# Fitting a nanobody to a Variovorax NIPSNAP protein

The surface this nanobody covered on its target, a NIPSNAP protein from Variovorax, ran from the end of a strand across two helical stretches and the loop between them. Prolines, alanines and an isoleucine offered nonpolar footing, with several arginines among them.

Target sequence: MSSKHLFIEQWTPRPAWIARTPAERRAFADAVLGAIEAMKAGGIRTLGWGAADRGVDHADPAAAFWAVWEMDSAEAVAGFRQGVEASGWYTLFEQHNTTGVAQTPAQVLELLAGLPS

Starting nanobody: EVQLVESGGGLVQPGGSLRLSCAASGFTFSGDHAIGWVRRAPGKGEELVAYIIPSAGLTDYADSVKGRFTISADISKNTAYLQMNSLRVEDTAVYYCAKYTDVGFSVEIHWGQGTLVTVSS

A model of the two together, with the target as the first chain:
């Protein structure tokens, strides 16, 4: 039995990305779009991508863009992590990740209420 | 005509601070372009250490300077700044202000004349 996972990415372009030409950036973006499509067969799919609303209360000033993914298993999460590393993504983008088994609000609130004093 | 004039370089001891300025003319920072600081040390290539895209509110830094350098812009003075703190000997370089402009499938870079930063005991 596989547990559903969510994976949250937040990133800002590194100077290495800024220094690339528009053609180089487009080629990389096209490769990423192809990889997104191919990852569906491995139980990995995007739930959404966006530019951050940096004016929101309590915004993370280090996050300019975000993406949320759903994975069918811990094995899919591991494959995703390896694939992103191998693509060179982290050499071009400064990124912070959050991931975990998807839980209900009730489950998470019970965890919070039960934390030791 | 795009012009970039750097100032604020000098000699400083390790652990010291300097603030570089880049006064721009021929364009305004409200545009859709990146302004960066590029450094070149003897025997090394060019390194874009920081950039700002004023229209998008984006900034970021090379790992080598993160946490020590801060880029900012004063739109009213059409000037970008690089605050350099906790300076190290390896930060010694000529620092250039650069404007990056996308031109078709390529990028055009307008350079200032550079300002020398020397970090030495």
């Amino acid at each position: 039995m596989s547990s559903k996972h969510l994976f949250i990415e937040q990133w800002t372009p590194r100077p290495a990305w800024i220094a690339r030409t528009p053609a180089e950036r487009r080629a990389f973006a096209d490769a990423v779009l192809g990889a997104i499509e191919a990852m569906k067969a491995g139980g990995i799919r995007t739930l959404g991508w966006g530019a951050a609303d940096r004016g929101v209360d309590h915004a993370d000033p280090a996050a300019a863009f975000w993406a949320v993914w759903e994975m069918d298993s811990a094995e899919a999460v591991a494959g995703f992590r390896q694939g992103v590393e191998a693509s060179g993504w982290y050499t071009l983008f400064e990124q912070h990740n959050t991931t975990g088994v998807a839980q209900t609000p009730a489950q998470v609130l019970e965890l919070l209420a039960g934390l030791p004093s | 005509e795009v012009q970039l004039v750097e100032s604020g370089g000098g000699l400083v001891q390790p652990g010291g601070s300097l603030r570089l300025s880049c006064a721009a003319s021929g364009f305004t920072f409200s545009g859709d372009h990146a302004i960066g600081w590029v450094r070149r040390a003897p025997g090394k290539g060019e390194e874009l250490v920081a950039y700002i895209i004023p229209s998008a509110g984006l900034t970021d830094y090379a790992d080598s300077v993160k946490g020590r350098f801060t880029i900012s812009a004063d739109i009213s003075k059409n000037t970008a700044y690089l605050q350099m703190n906790s300076l190290r000997v390896e930060d010694t370089a000529v620092y250039y202000c650069a404007k990056y402009t996308d031109v078709g499938f390529s990028v055009e870079i307008h350079w200032g004349q550079g300002t020398l930063v020397t970090v030495s005991s």

Every structure and binding outcome here was predicted, and nothing was measured. Residues are numbered sequentially along each chain, without an antibody numbering scheme.

At the start, the binder's framework residue Leu48 and CDR2 residue Tyr51 lay against target Pro15 and Ile18. Binder Asp63 and Lys66 formed salt bridges with target Arg14 and Glu94, while CDR3 reached the helix carrying target Pro22, Ala23 and Arg25. Each mutant was built from, and compared with, the best design so far, called the working design.

## 1. Y100W

Y100W was predicted to be strongly unfavorable for binding. Tyr100, in the binder's CDR3, had only grazed target Ile18 and Ala19, yet tryptophan left the complex without a reliable pose. The larger ring may not have fitted. The starting nanobody remained the working design.

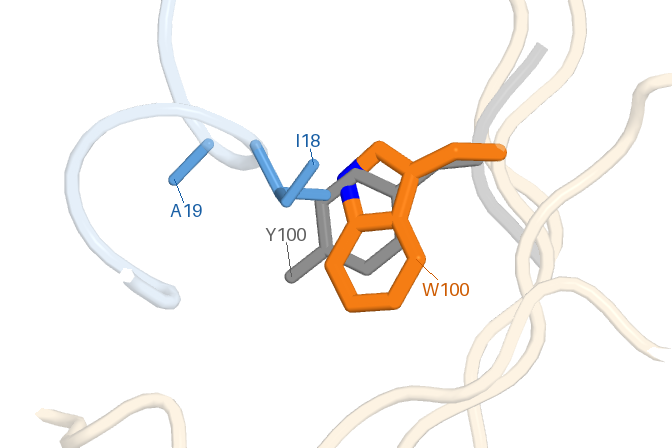
Y100W overlaid on the earlier design's pose, with the old side chain in gray, the new one in orange, and target Ile18 and Ala19 in blue. The close-ups each come from a single predicted structure, whose polar contacts are dashed; the discussion ignores those that don't recur across predictions.

## 2. G57D

Adding G57D was expected to make binding weaker. Binder Gly57, in CDR2, had lightly touched target Arg54. Aspartate offered a complementary charge, but no dependable binding arrangement emerged, so the contacts could not explain the loss. The edit was dropped.

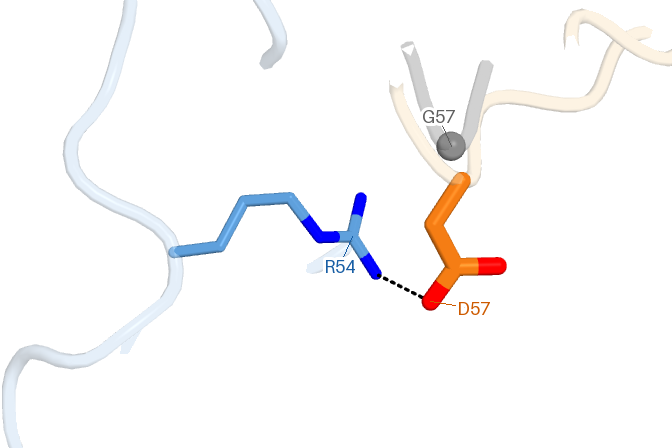
G57D beside target Arg54.

## 3. F105D

F105D made the nanobody a much stronger binder in the prediction. Binder Phe105 had rested against target Ala23. Aspartate kept that contact and added a salt bridge to target Arg26, suggesting that this arginine-bearing helix suited a carboxylate better than an aromatic ring. The mutant became the working design.

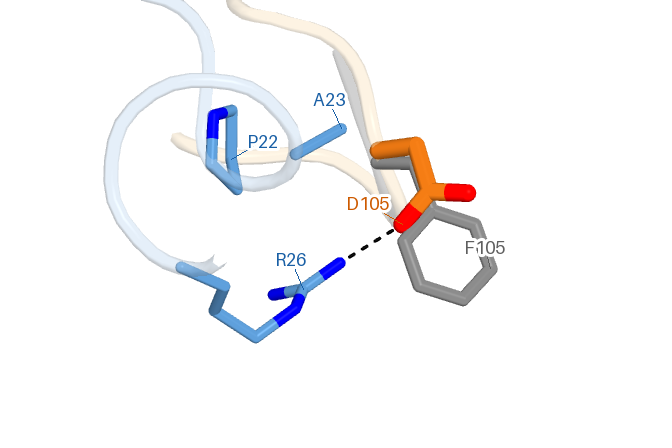
F105D with target Pro22, Ala23 and Arg26.

## 4. G57L/S106R

G57L/S106R had essentially no effect on predicted binding. In the working design, binder Gly57 made a backbone hydrogen bond to target Arg54, which leucine reduced to a light touch. Binder Arg106 skimmed target Thr21 and Pro22 just as serine had. Both positions appeared to have room for larger residues, but neither edit was kept.

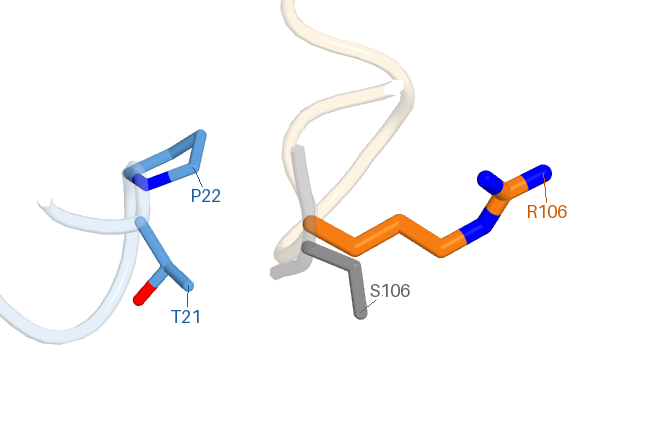
S106R near target Thr21 and Pro22.

## 5. I53P/L58I

With I53P/L58I added, binding was expected to be far weaker. In the binder's CDR2, Ile53 had brushed target Ile18 and Leu58 had sat against target Ala64. The mutant could not be placed with confidence. Proline restricts the backbone and may have distorted CDR2, though the pairing obscured each edit's share. Both were discarded.

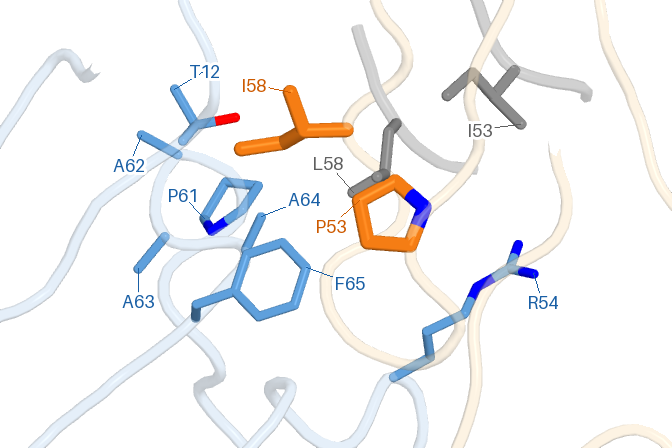
I53P/L58I with target Thr12, Arg54 and Pro61 through Phe65.

## 6. Y100V

Y100V left the nanobody much less potent in modelled binding and was set aside. Binder Val100 still grazed target Ile18 but lost tyrosine's faint contact with target Ala19. So small a contact change hardly explained the result; tyrosine may have helped hold CDR3 in shape.

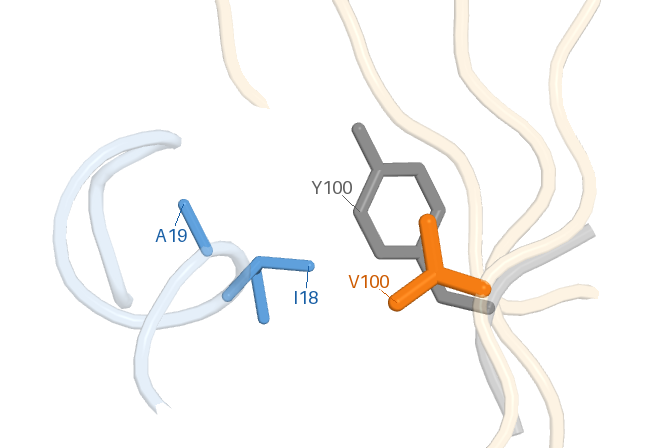
Y100V next to target Ile18 and Ala19.

## 7. Y51L

The prediction for Y51L was sharply unfavorable. Binder Tyr51 had nestled against target Pro13, Pro15 and Ile18 while hydrogen-bonding to the Pro13 backbone. Leucine is hydrophobic too, but lacks both the hydroxyl and the flat aromatic face that suits proline rings. It gave no trustworthy pose, and tyrosine stayed.

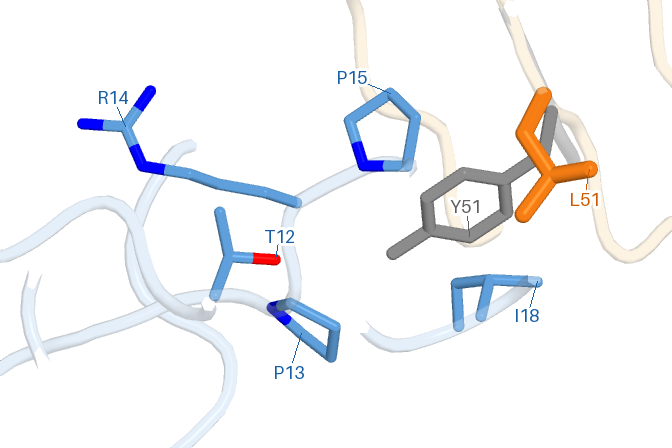
Y51L with target Thr12 through Pro15 and Ile18.

## 8. Y51V

Introducing Y51V was expected to weaken binding greatly. The complex had no well-defined arrangement, plausibly because valine could neither span target Pro13, Pro15 and Ile18 nor replace binder Tyr51's hydrogen bond. The working design was unchanged.

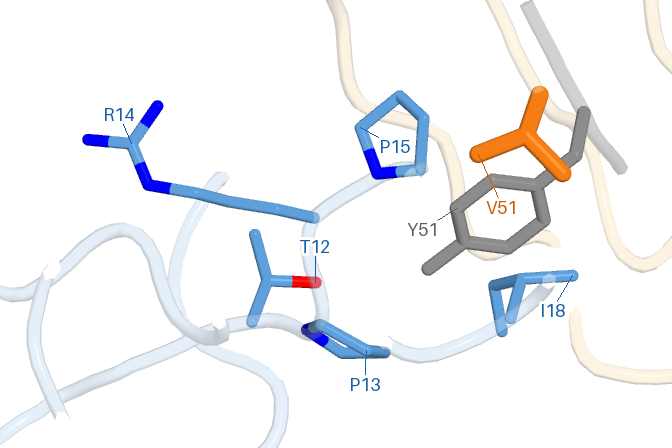
Y51V facing target Pro13, Pro15 and Ile18.

## 9. F29L

F29L rendered the nanobody a stronger predicted binder and was carried forward. Neither phenylalanine nor leucine at this CDR1 position made steady contact with the target. Elsewhere, binder Lys66 gained packing against target Glu94. The benefit was presumably indirect, and the contacts did not reveal its mechanism.

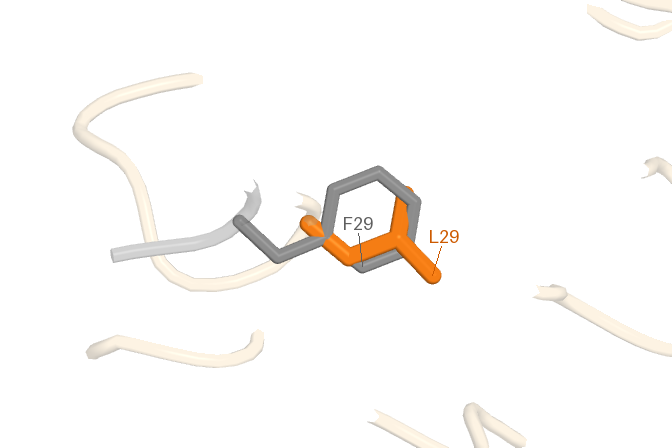
F29L in the binder, with no target residue close enough to draw.

## 10. Y51I/D102E

Y51I/D102E was computed to be highly unfavorable and was rejected. It removed binder Tyr51's ring and hydroxyl while lengthening binder Asp102, which had lain against target Pro22 and formed a salt bridge with target Arg25. No convincing pose remained. Given the earlier mutants, losing tyrosine could have sufficed, leaving glutamate's effect unknown.

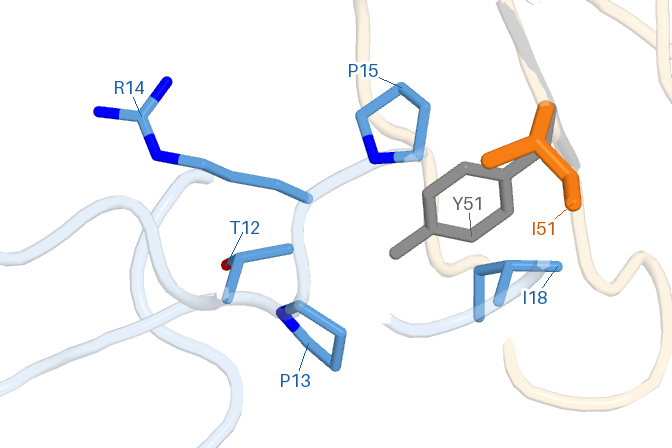
Y51I overlaid on the earlier design's pose, with target Pro13, Pro15 and Ile18.

## 11. L58I/D105P

Adding L58I/D105P was predicted to loosen binding substantially. Binder Ile58 kept leucine's contact with target Ala64. Binder Pro105, however, gave up aspartate's contacts with target Ala23 and Arg26 and merely brushed target Pro22.

Binder Val107 gained packing against that same target proline, but other links disappeared: binder Asp102's salt bridge to target Arg25, binder Gly57's hydrogen bond to target Arg54, and binder Lys66's packing against target Glu94. D105P seemed the likelier cause, although it was not tested alone. Neither edit was retained.

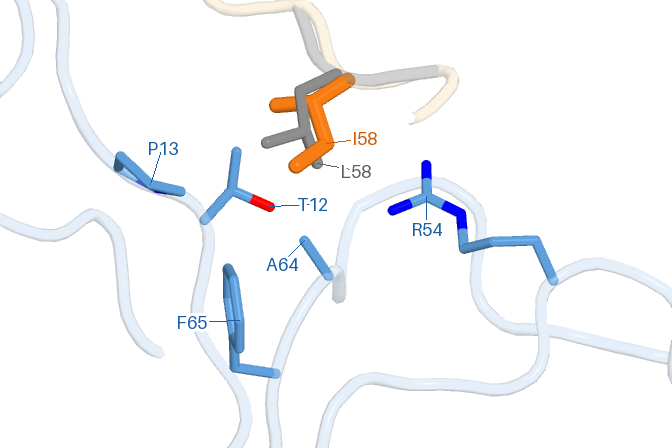
L58I among target Thr12, Pro13, Arg54, Ala64 and Phe65.

## 12. Y100E

Y100E produced a far less potent binder in the model and was dropped. Binder Tyr100's light contacts with target Ile18 and Ala19 gave way to an uncertain pose. With larger, smaller and now acidic replacements all faring badly, tyrosine's particular shape seemed to matter.

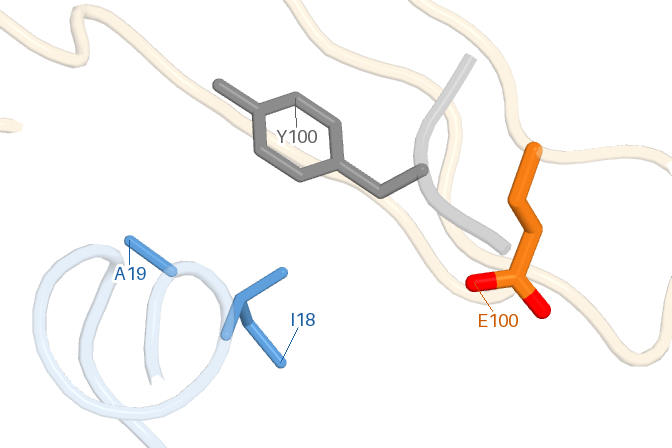
Y100E overlaid on the earlier design's pose, near target Ile18 and Ala19.

## 13. D102W

D102W was unfavorable for predicted binding. Binder Trp102 lay against target Ile18, Pro22 and Arg25 and hydrogen-bonded to the backbone of target Arg20, but aspartate's salt bridge to Arg25 was gone. The broader contact apparently did not repay the lost charge pair, and aspartate stayed.

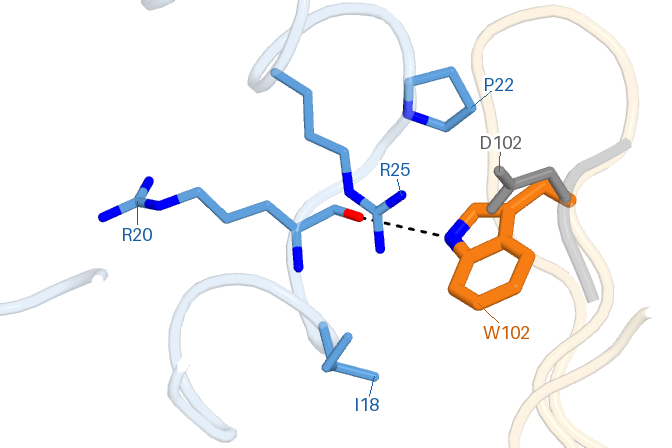
D102W with target Ile18, Arg20, Pro22 and Arg25.

## 14. D105F/V107I

With D105F/V107I, binding was expected to become much weaker. Restoring binder Phe105 removed the acidic partner of target Arg26, while isoleucine enlarged binder Val107, which had skimmed target Ala19 through Pro22. No reliable complex emerged. Undoing the earlier gain probably contributed, but isoleucine's role could not be separated. The pair was discarded.

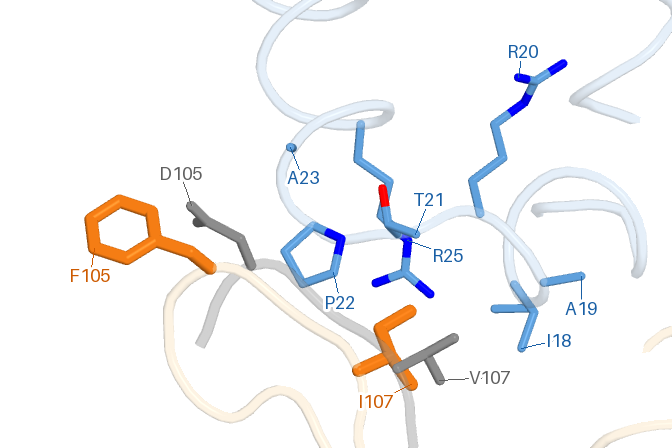
D105F/V107I alongside target Ile18 through Ala23 and Arg25.

## 15. A56I

A56I left the nanobody about equally potent in predicted binding. Binder Ala56 had made no consistent target contact, whereas Ile56 formed a backbone hydrogen bond to target Arg54. Binder Leu58 also settled against target Pro13. These additions brought no clear advantage, and the edit was not adopted.

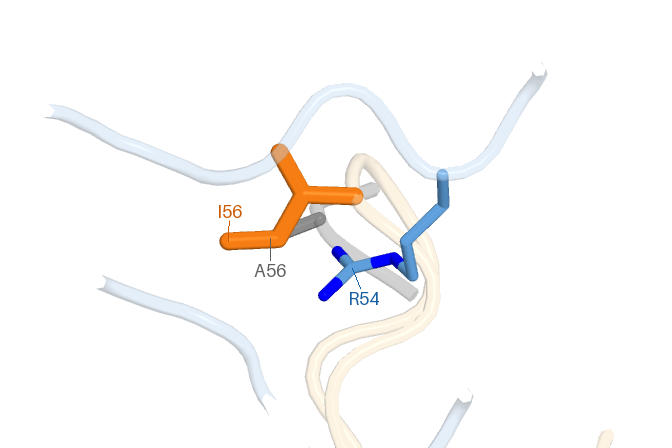
A56I beside target Arg54.

## 16. G104K/D105R

G104K/D105R was modelled as very unfavorable. Binder Lys104 only grazed target Pro22, as glycine had. Binder Arg105 lost the salt bridge to target Arg26 and only brushed target Thr21, Pro22 and Ala23. Binder Gly57's hydrogen bond to target Arg54 also vanished. Two positive side chains probably suited the arginine-bearing helix poorly, and neither was kept.

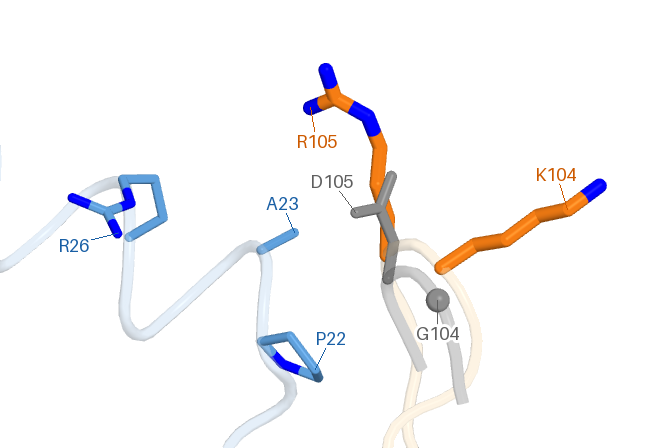
G104K/D105R with target Pro22, Ala23 and Arg26.

## 17. A34V/V107L

Adding A34V/V107L was predicted to make binding tighter. Binder Val34, in CDR1, touched target Ile18 as lightly as alanine had. Binder Leu107 turned valine's glancing contacts into packing against target Ala19 and Thr21, and a hydrogen bond appeared between the backbones of binder Asp105 and target Ala23. Leucine's longer reach offered a plausible explanation, but neither edit was tested alone. Both entered the working design.

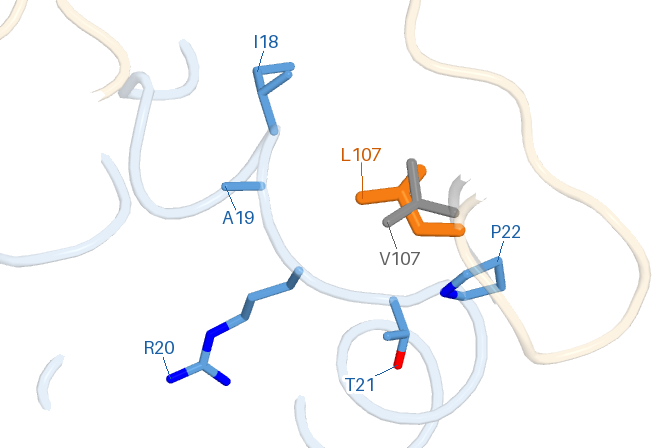
V107L beside target Ile18 through Pro22.

## 18. Y100F/L107D

Y100F/L107D made the nanobody a far weaker predicted binder. Neither new residue held steady contact with the target, ending binder Tyr100's light touch and Leu107's packing. Binder Asp102 also lost target Pro22 and Arg25, and binder Asp105 lost its backbone bond to target Ala23. The missing hydroxyl, a charge where leucine had packed, or both may have unsettled CDR3. The mutant was rejected.

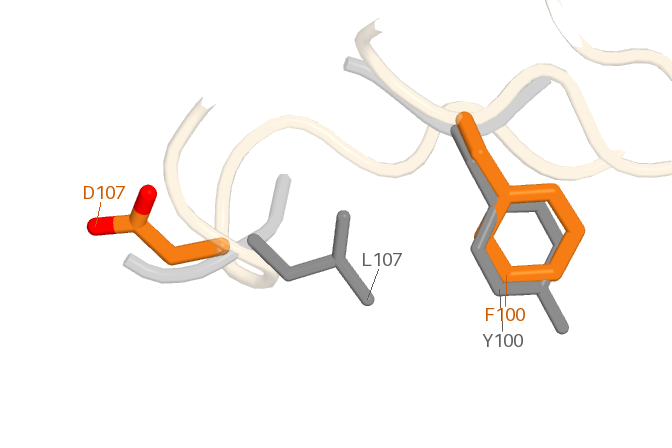
Y100F/L107D with the old binder overlaid on the new pose and no target residue close enough to draw.

## 19. G57Q

G57Q had no appreciable effect on computed binding and was not kept. Binder Gly57 only brushed target Arg54 in this working design, whereas Gln57 made a backbone hydrogen bond to it. As with A56I, that bond seemed to count for little.

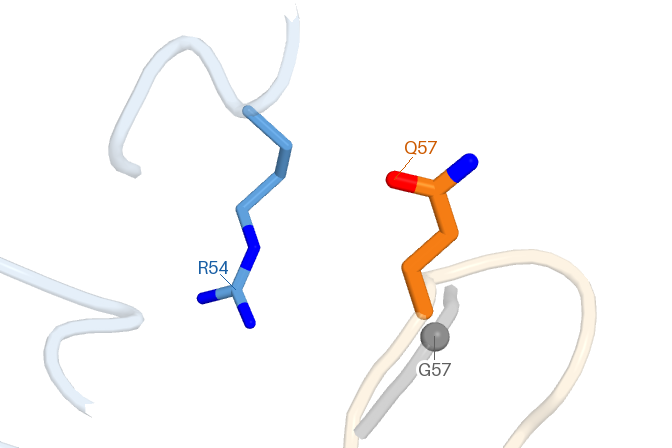
G57Q near target Arg54.

## What the predictions favored

The best design overall was mutant 17, carrying F29L/A34V/F105D/V107L. It had a confidently modelled interface and was predicted to bind far better than the start.

Final sequence: EVQLVESGGGLVQPGGSLRLSCAASGFTLSGDHVIGWVRRAPGKGEELVAYIIPSAGLTDYADSVKGRFTISADISKNTAYLQMNSLRVEDTAVYYCAKYTDVGDSLEIHWGQGTLVTVSS

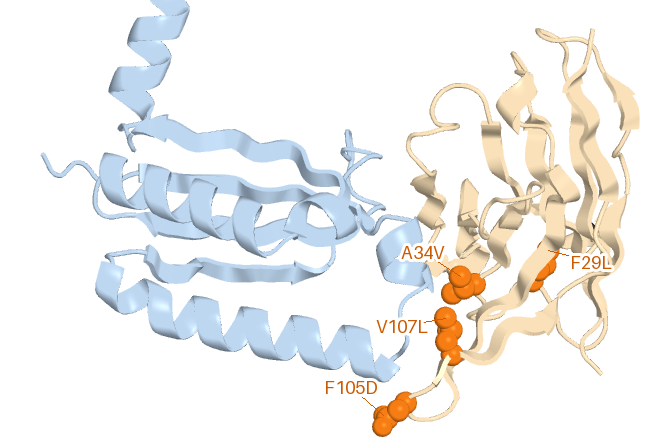
The whole final complex, with the target in pale blue, the binder in pale orange and side chains that differ from the start as orange spheres.

At the target's nonpolar patch around Pro15 and Ile18, the predictions favored binder Tyr51, with a ring for packing and a hydroxyl for the target backbone. Binder Leu48, Asp60, Asp63 and Lys66 supplied further contacts but were never varied, and binder Leu58 covered target Ala64. Along the helix, they favored acidic side chains, pairing binder Asp102 with target Arg25 and binder Asp105 with target Arg26.

They also favored hydrophobic Leu107 in the binder, introduced together with Val34, against target Ala19 and Thr21. Binder Leu29 and Tyr100 were preferred despite little or no target contact. Extra backbone bonds to target Arg54 offered little.

The binder changes they disfavored were aliphatic replacements for Tyr51, every tested replacement for Tyr100, aspartate at 57 and loss of the acid at 102 or 105. Mutants with proline at 53 or 105, positive charges at 104 and 105, or aspartate at 107 also fared badly, though that evidence came only from paired edits.